# Designing a minibinder against EspC

The target is the excreted virulence factor EspC (Type VII ESX diderm) from Cellulomonas, possibly a single domain of it.

Target sequence: MTSTELYAKAHDLETLANDVEGCVDPAKTVASSPDWDCDNATDVRDALKHWRSAAQNAARNLRDEAARVRGEARKAENREDEAREEREREREREAR

Starting binder sequence: SKKDEKLYKIIKRMISVVKRLKEVGEIDAFAKFKFLKVIVAGAKQLKDPKFIEEAKKMIKEVQ

Here is the predicted structure of the unmutated complex.
Amino acid sequence: MTSTELYAKAHDLETLANDVEGCVDPAKTVASSPDWDCDNATDVRDALKHWRSAAQNAARNLRDEAARVRGEARKAENREDEAREEREREREREAR
Amino acid sequence: SKKDEKLYKIIKRMISVVKRLKEVGEIDAFAKFKFLKVIVAGAKQLKDPKFIEEAKKMIKEVQ
Repeated sequence: MTSTELYAKAHDLETLANDVEGCVDPAKTVASSPDWDCDNATDVRDALKHWRSAAQNAARNLRDEAARVRGEARKAENREDEAREEREREREREAR
Repeated sequence: SKKDEKLYKIIKRMISVVKRLKEVGEIDAFAKFKFLKVIVAGAKQLKDPKFIEEAKKMIKEVQ
């Protein structure tokens, strides 16, 4: 993968992490609706607790992966730069 | 109604997150099950048959 593609992947992972955490408040709004009947209240409250915990874990994992991918992007960028510099030196030698 | 439309948009956003987590492999079966419980509970509040049918389709696709 090119450095550009790797940086884009890291950005997408960070964006997803933010979206995952950003859904906690909307999920709470759904769970807090006054239209809930009594039979569902406990089940929904339990599910909301799991949503928050699972979202926090997933977001943490996504940000860790994004950091790893960004490190790989920097390595790819360095190799691309080195390859370009080497081609430029060869061109200069041939053009004497 | 506007109440149903507002609720449907929230449900759709939540489903989108589950789908994207599944695509990148950052969701296990227990987390997916818990996310879907909140989504289903929200969908049960919908009253307009149009929104109910659309929500059911999206939930089935993510399961």

All structures and effects described here come from computation, not from experiment.

## 1. V17L and R20E

Does pairing V17L with R20E favour predicted binding or disfavour it? It disfavours it, and the starting design remains the reference, the best design so far.

In the binder's first helix, Leu17 meets the target's Asp19, Val20 and Cys23 just as valine does. Glu20 still touches the target's Leu16 but loses arginine's salt bridge to Asp19, and the binder's Arg13 loses a backbone hydrogen bond to the target's Gly22. Placing an acid near Asp19 is a plausible cause, though the mutations are not tested separately.

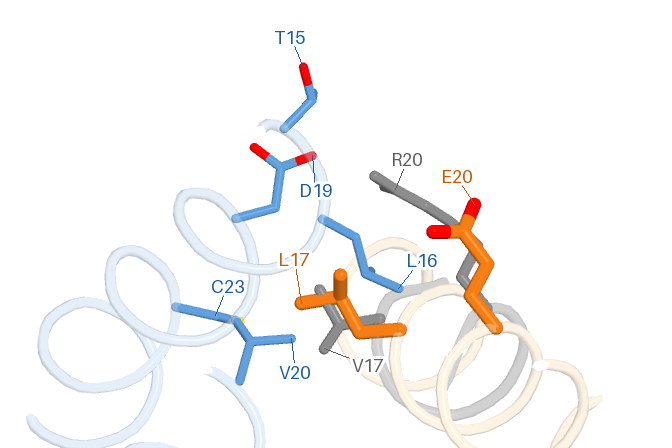
V17L and R20E near the target's Leu16, Asp19, Val20 and Cys23, with old side chains in gray, new ones in orange and target residues in blue. In every panel, a dashed line is a polar contact in that particular model; some don't hold up in repeat predictions, and the text doesn't count them.

## 2. L21V and Q45E

Is the mutant with L21V and Q45E predicted to be a stronger binder? No, a much weaker one, with no reliable placement on the target.

In the reference, Leu21 in the first helix lies against the target's Leu16 and Val20, while Gln45 in the second rests on the target's Trp36. Valine shortens a hydrophobic side chain, and glutamate brings negative charge toward an acidic loop. Either could be responsible.

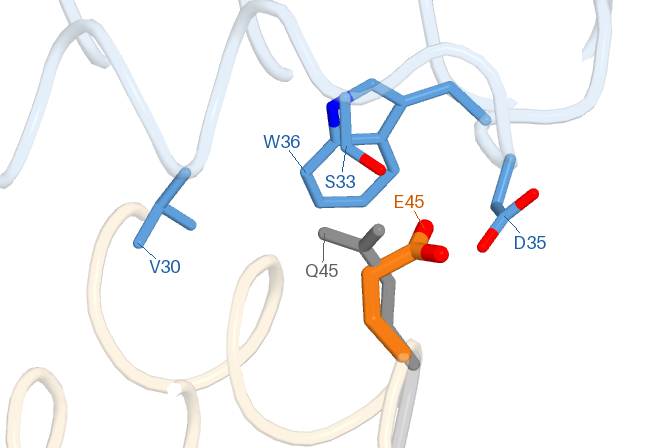
Q45E, overlaid on the reference pose, near the target's Val30, Ser33, Asp35 and Trp36.

## 3. R20T

Should R20T be considered a predicted downgrade from the reference? Yes, a large one, and its bound position is uncertain.

The binder's Arg20 both leans on the target's Leu16 and pairs with Asp19. Threonine is short and uncharged, so it probably does neither job. This lone mutation shows that the position matters, although the contacts do not explain why the mutant carrying Glu20 suffers less.

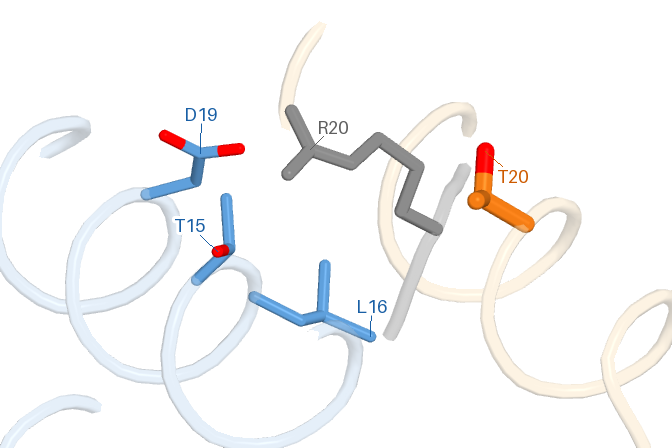
R20T beside the target's Thr15, Leu16 and Asp19.

## 4. E26M and V38A

How should the mutant with E26M and V38A rank in predicted binding? Above the reference, which it replaces, so both mutations carry forward.

In the binder's loop, Glu26 touches only the target's Leu62, whereas Met26 also reaches Asn61 and Glu65. A flexible, uncharged chain plausibly suits a leucine with an acidic neighbour. In the second helix, Ala38 keeps valine's contacts with the target's Ala47 and Trp51 using less bulk. The binder's Val17 also gains the target's Trp51 while leaving Asp19, and its Leu21 gains Leu62. Neither mutation can take sole credit.

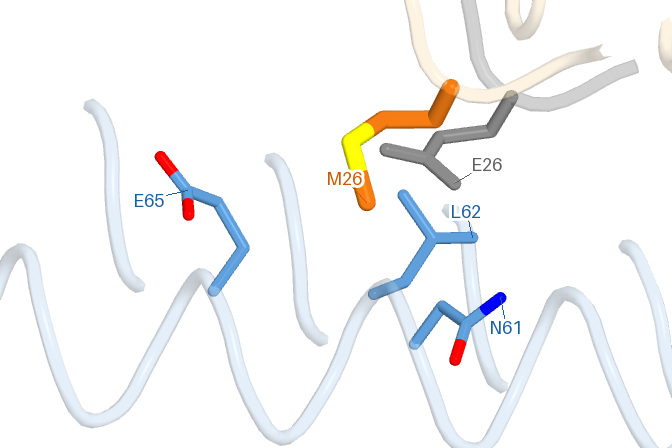
E26M beside the target's Asn61, Leu62 and Glu65.

## 5. V17I and M26L

Does combining V17I with M26L help or hurt predicted binding? It hurts it greatly.

The binder's Ile17 keeps the target's Val20 and Cys23 but loses Trp51, and its Leu26 keeps Leu62 and Glu65 but loses Asn61. Both replacements are hydrophobic, so shape may matter here more than general chemistry.

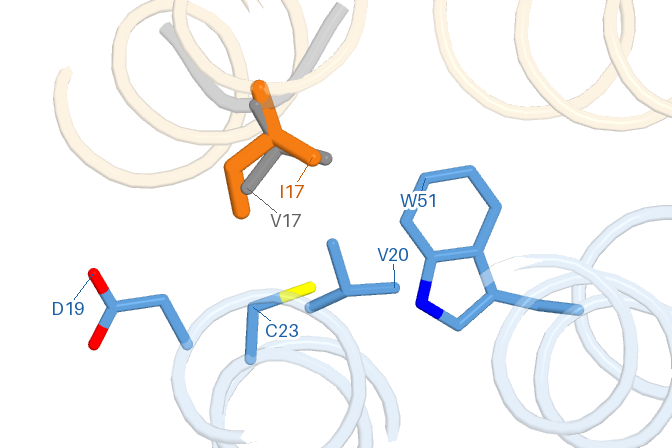
V17I among the target's Asp19, Val20, Cys23 and Trp51.

## 6. K3F

Is the K3F mutant expected to bind more strongly? No, it is modelled to bind about as well, and the reference stays.

Near the start of the first helix, Lys3 touches the target's Asp35, while Phe3 meets Ser33 instead. The binder's Ile10 also parts from the target's Val30, and its Gln45 from Cys38. A positive charge at position 3 appears dispensable.

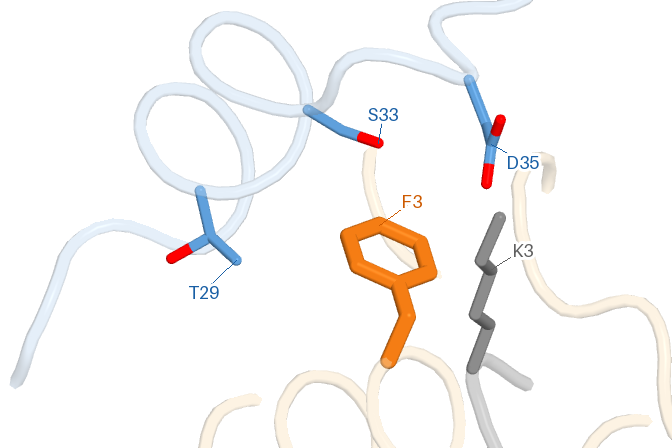
K3F near the target's Thr29, Ser33 and Asp35.

## 7. L21I and A31S

Do L21I and A31S amount to a downgrade in predicted binding? Yes, they do.

The binder's Leu21 spans the target's Val20, Ala58 and Leu62, but isoleucine retains only Val20. In the second helix, Ser31 gives up alanine's faint contact with the target's Ala54. Isoleucine, like the valine tried earlier, branches close to the backbone and may lack leucine's reach, though neither is tested alone.

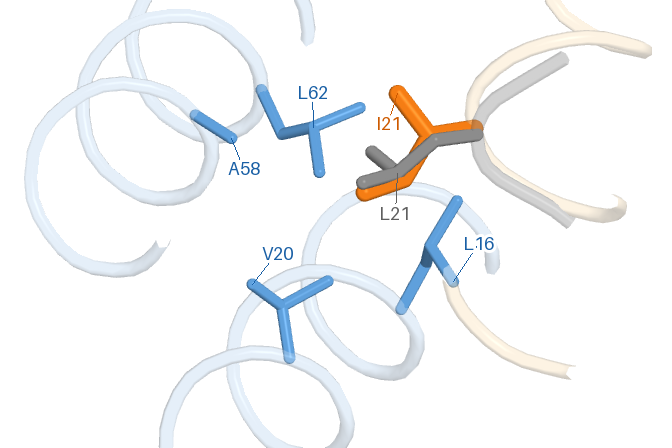
L21I among the target's Leu16, Val20, Ala58 and Leu62.

## 8. A41S and K47N

Where does the mutant with A41S and K47N rank in predicted binding? Far below the reference, without a dependable docked arrangement.

The binder's Ala41 only grazes the target's Val44 and Ala47, and its Lys47, in a loop, only brushes Asp37. Such light contacts do not explain so large a drop. Serine may weaken the second helix, or losing a positive charge near the acidic loop may matter.

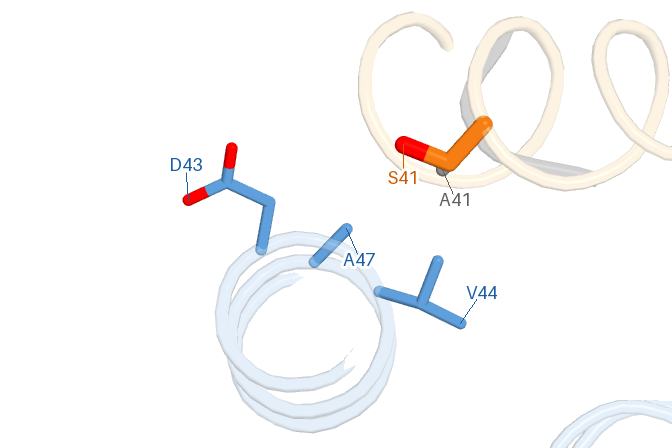
A41S, superimposed on the reference pose, near the target's Asp43, Val44 and Ala47.

## 9. K34L

Does K34L favour or disfavour binding in the prediction? It disfavours it.

Lys34, in the second helix, rests against the target's Ala54. Leucine instead meets Ala47 and Trp51, and the binder shifts. Its Lys3, Val17 and Phe35 lose the target's Asp35, Trp51 and Ala54, respectively. The new hydrophobic contact seems to come at the expense of the wider fit.

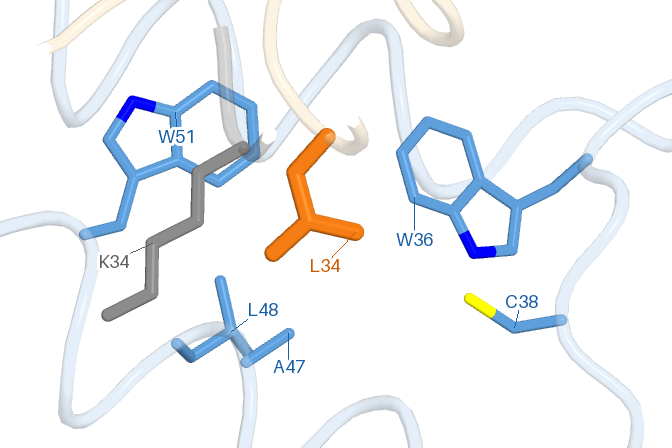
K34L, with the old binder overlaid on the new pose, near the target's Trp36, Cys38, Ala47, Leu48 and Trp51.

## 10. Q45G

Is the Q45G mutant a stronger binder as modelled? No, it is about equal, and the reference is kept.

The binder's Gln45 lies against the target's Trp36 and Cys38, whereas glycine merely skims Asn40. Meanwhile, the binder's Met14 gains the target's Val24. Removing the side chain costs little, suggesting that glutamine's contacts are not essential.

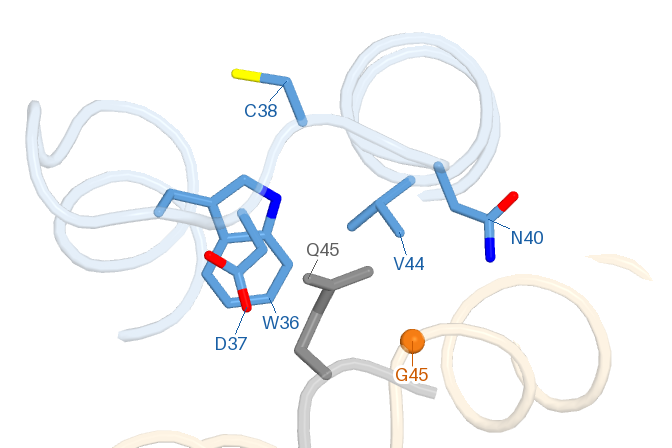
Q45G near the target's Trp36, Asp37, Cys38, Asn40 and Val44.

## 11. L7M and K37A

Should the mutant with L7M and K37A count as a predicted step down? Yes, a steep one.

In the first helix, Met7 keeps leucine's contact with the target's Trp36 and adds Val30. In the second, Ala37 loses lysine's light touch on the target's Ala47 and His50. The binder's Val17, Phe35 and Ala38 also lose the target's Trp51, Ala54 and Ala47, respectively, so the local gain may be outweighed by a looser central fit.

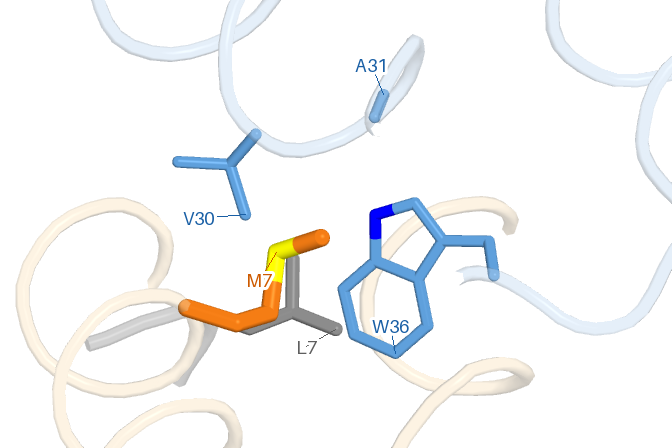
L7M beside the target's Val30, Ala31 and Trp36.

## 12. K3R and R20M

How does the mutant with K3R and R20M compare in predicted binding? It falls far below the reference and has no trustworthy bound pose.

K3R preserves the binder's positive charge near the target's Asp35, at a position that tolerates even phenylalanine. Suspicion therefore falls on R20M, since methionine is long but cannot form a salt bridge with the target's Asp19. That inference fits the other mutants lacking Arg20.

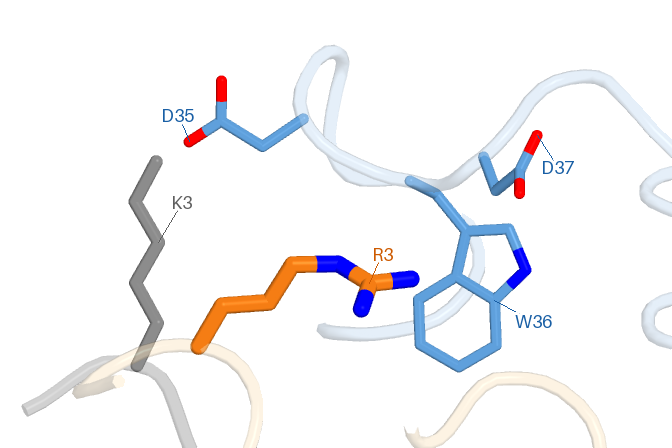
K3R near the target's Asp35, Trp36 and Asp37.

## 13. M14F and Q45M

Do M14F and Q45M together favour predicted binding? No, they strongly disfavour it.

In the first helix, Phe14 keeps methionine's contact with the target's Trp51 and adds Cys23 and Ala27. The binder's Met45 keeps the target's Trp36 and trades Cys38 for Asn40, Ala41 and Val44. Yet the binder's Val17, Phe35 and Ala38 lose the same partners as with L7M and K37A. The new side chains may prop the helices away from their best fit.

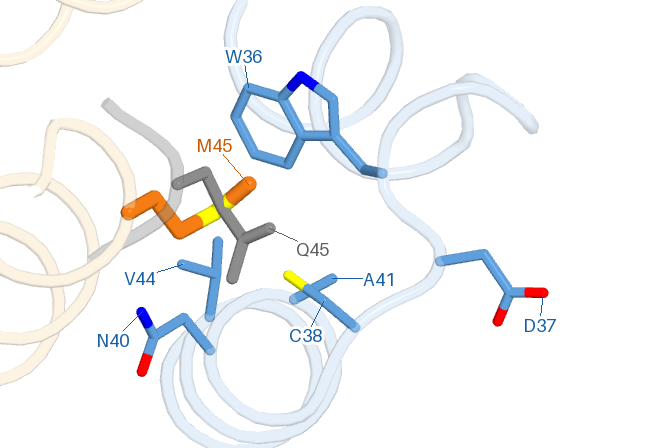
Q45M among the target's Trp36, Asp37, Cys38, Asn40, Ala41 and Val44.

## 14. I10L and K47L

Is the mutant with I10L and K47L computed to bind more tightly? No, far more weakly, and it cannot be placed with confidence.

Ile10, in the first helix, sits against the target's Ala27 and Val30, where leucine's different branching may fit poorly. K47L again removes the binder's charge near the target's Asp37. The two effects cannot be separated.

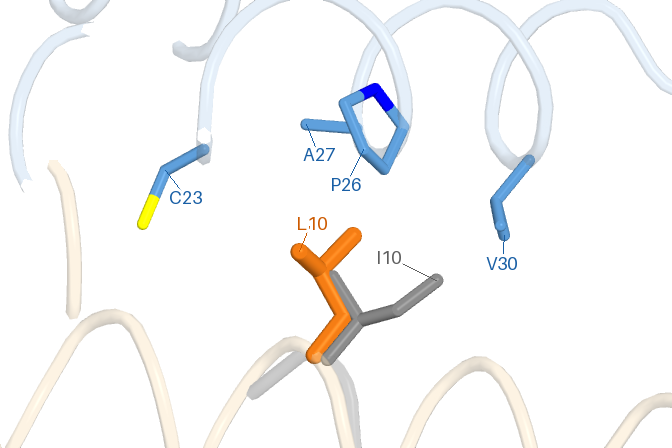
I10L near the target's Cys23, Pro26, Ala27 and Val30.

## 15. A31P and K47M

Is the mutant with A31P and K47M a predicted downgrade? Yes, by a wide margin.

The binder's Pro31 meets the target's Ala54 more fully than alanine does, while its Met47 loses lysine's slight contact with Asp37. The binder shifts, and its Lys3, Ile10 and Val17 leave the target's Asp35, Val30 and Trp51, respectively. Proline may distort the second helix, but every mutant lacking Lys47 also fares badly, always with another mutation present.

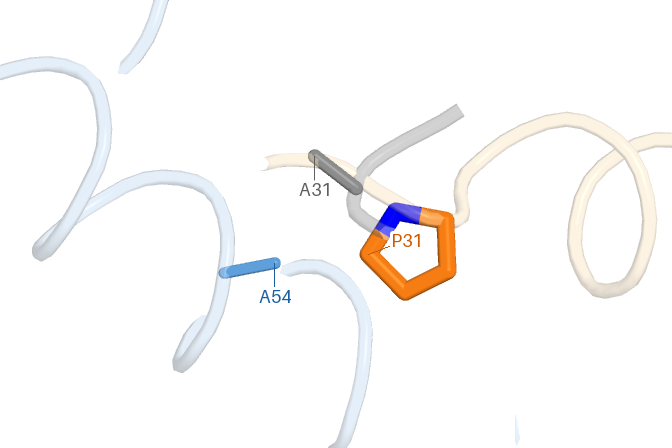
A31P beside the target's Ala54.

## 16. G42L

How should G42L be ranked in predicted binding? Above the reference, so the mutation is kept.

Gly42, in the second helix, has no lasting contact with the target. Leucine reaches the target's Ala27 and Leu48, probably filling an empty hydrophobic space, and it also suits a helix better. The binder's Arg13 gains a salt bridge to the target's Asp19. Its Leu7 loses the target's Trp36 and its Val17 trades Trp51 for Asp19, so neither tryptophan contact appears indispensable.

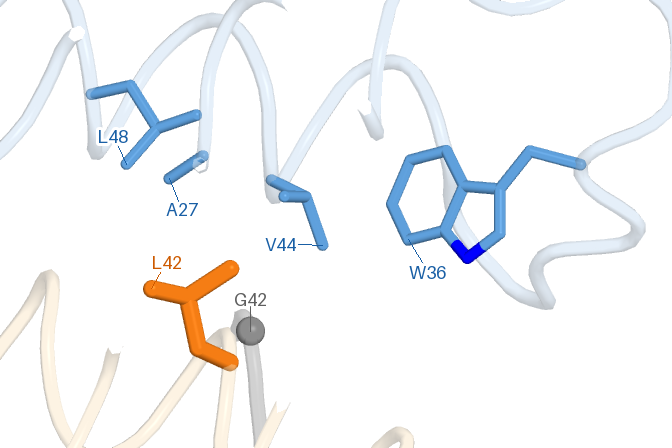
G42L among the target's Ala27, Trp36, Val44 and Leu48.

## The best design and what the target prefers

The best design carries E26M, V38A and G42L. It is predicted to bind far better than the starting design, with a confidently modelled interface.

Final binder sequence: SKKDEKLYKIIKRMISVVKRLKEVGMIDAFAKFKFLKAIVALAKQLKDPKFIEEAKKMIKEVQ

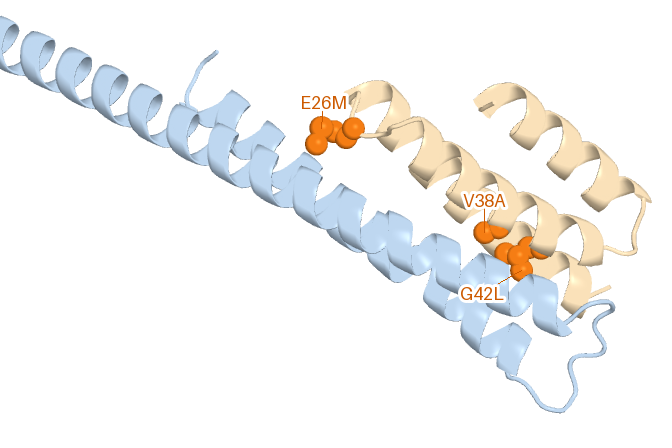
The final complex, with the target in pale blue, the binder in pale orange and side chains that differ from the start as orange spheres.

The predictions favour a close hydrophobic fit around the target's Trp51, supplied by the binder's Met14, Val18, Phe35, Ala38 and Ile39, with Leu42 reaching the target's Ala27 and Leu48. The binder's Ile10, Val17, Leu21 and Met26 extend this surface from the target's Pro26 to Val20 and Leu62. They also favour long, positively charged side chains at binder positions 13 and 20, facing the target's Asp19.

Binder positions 3 and 45 tolerate some change, while Lys47 is safest retained. The predictions argue against removing Arg20 or putting leucine at position 34 and, less certainly because the mutations come in pairs, against altering side-chain shape at 10, 17, 21 and 26. They favour filling vacant hydrophobic space over adding contacts that disturb the rest of the interface.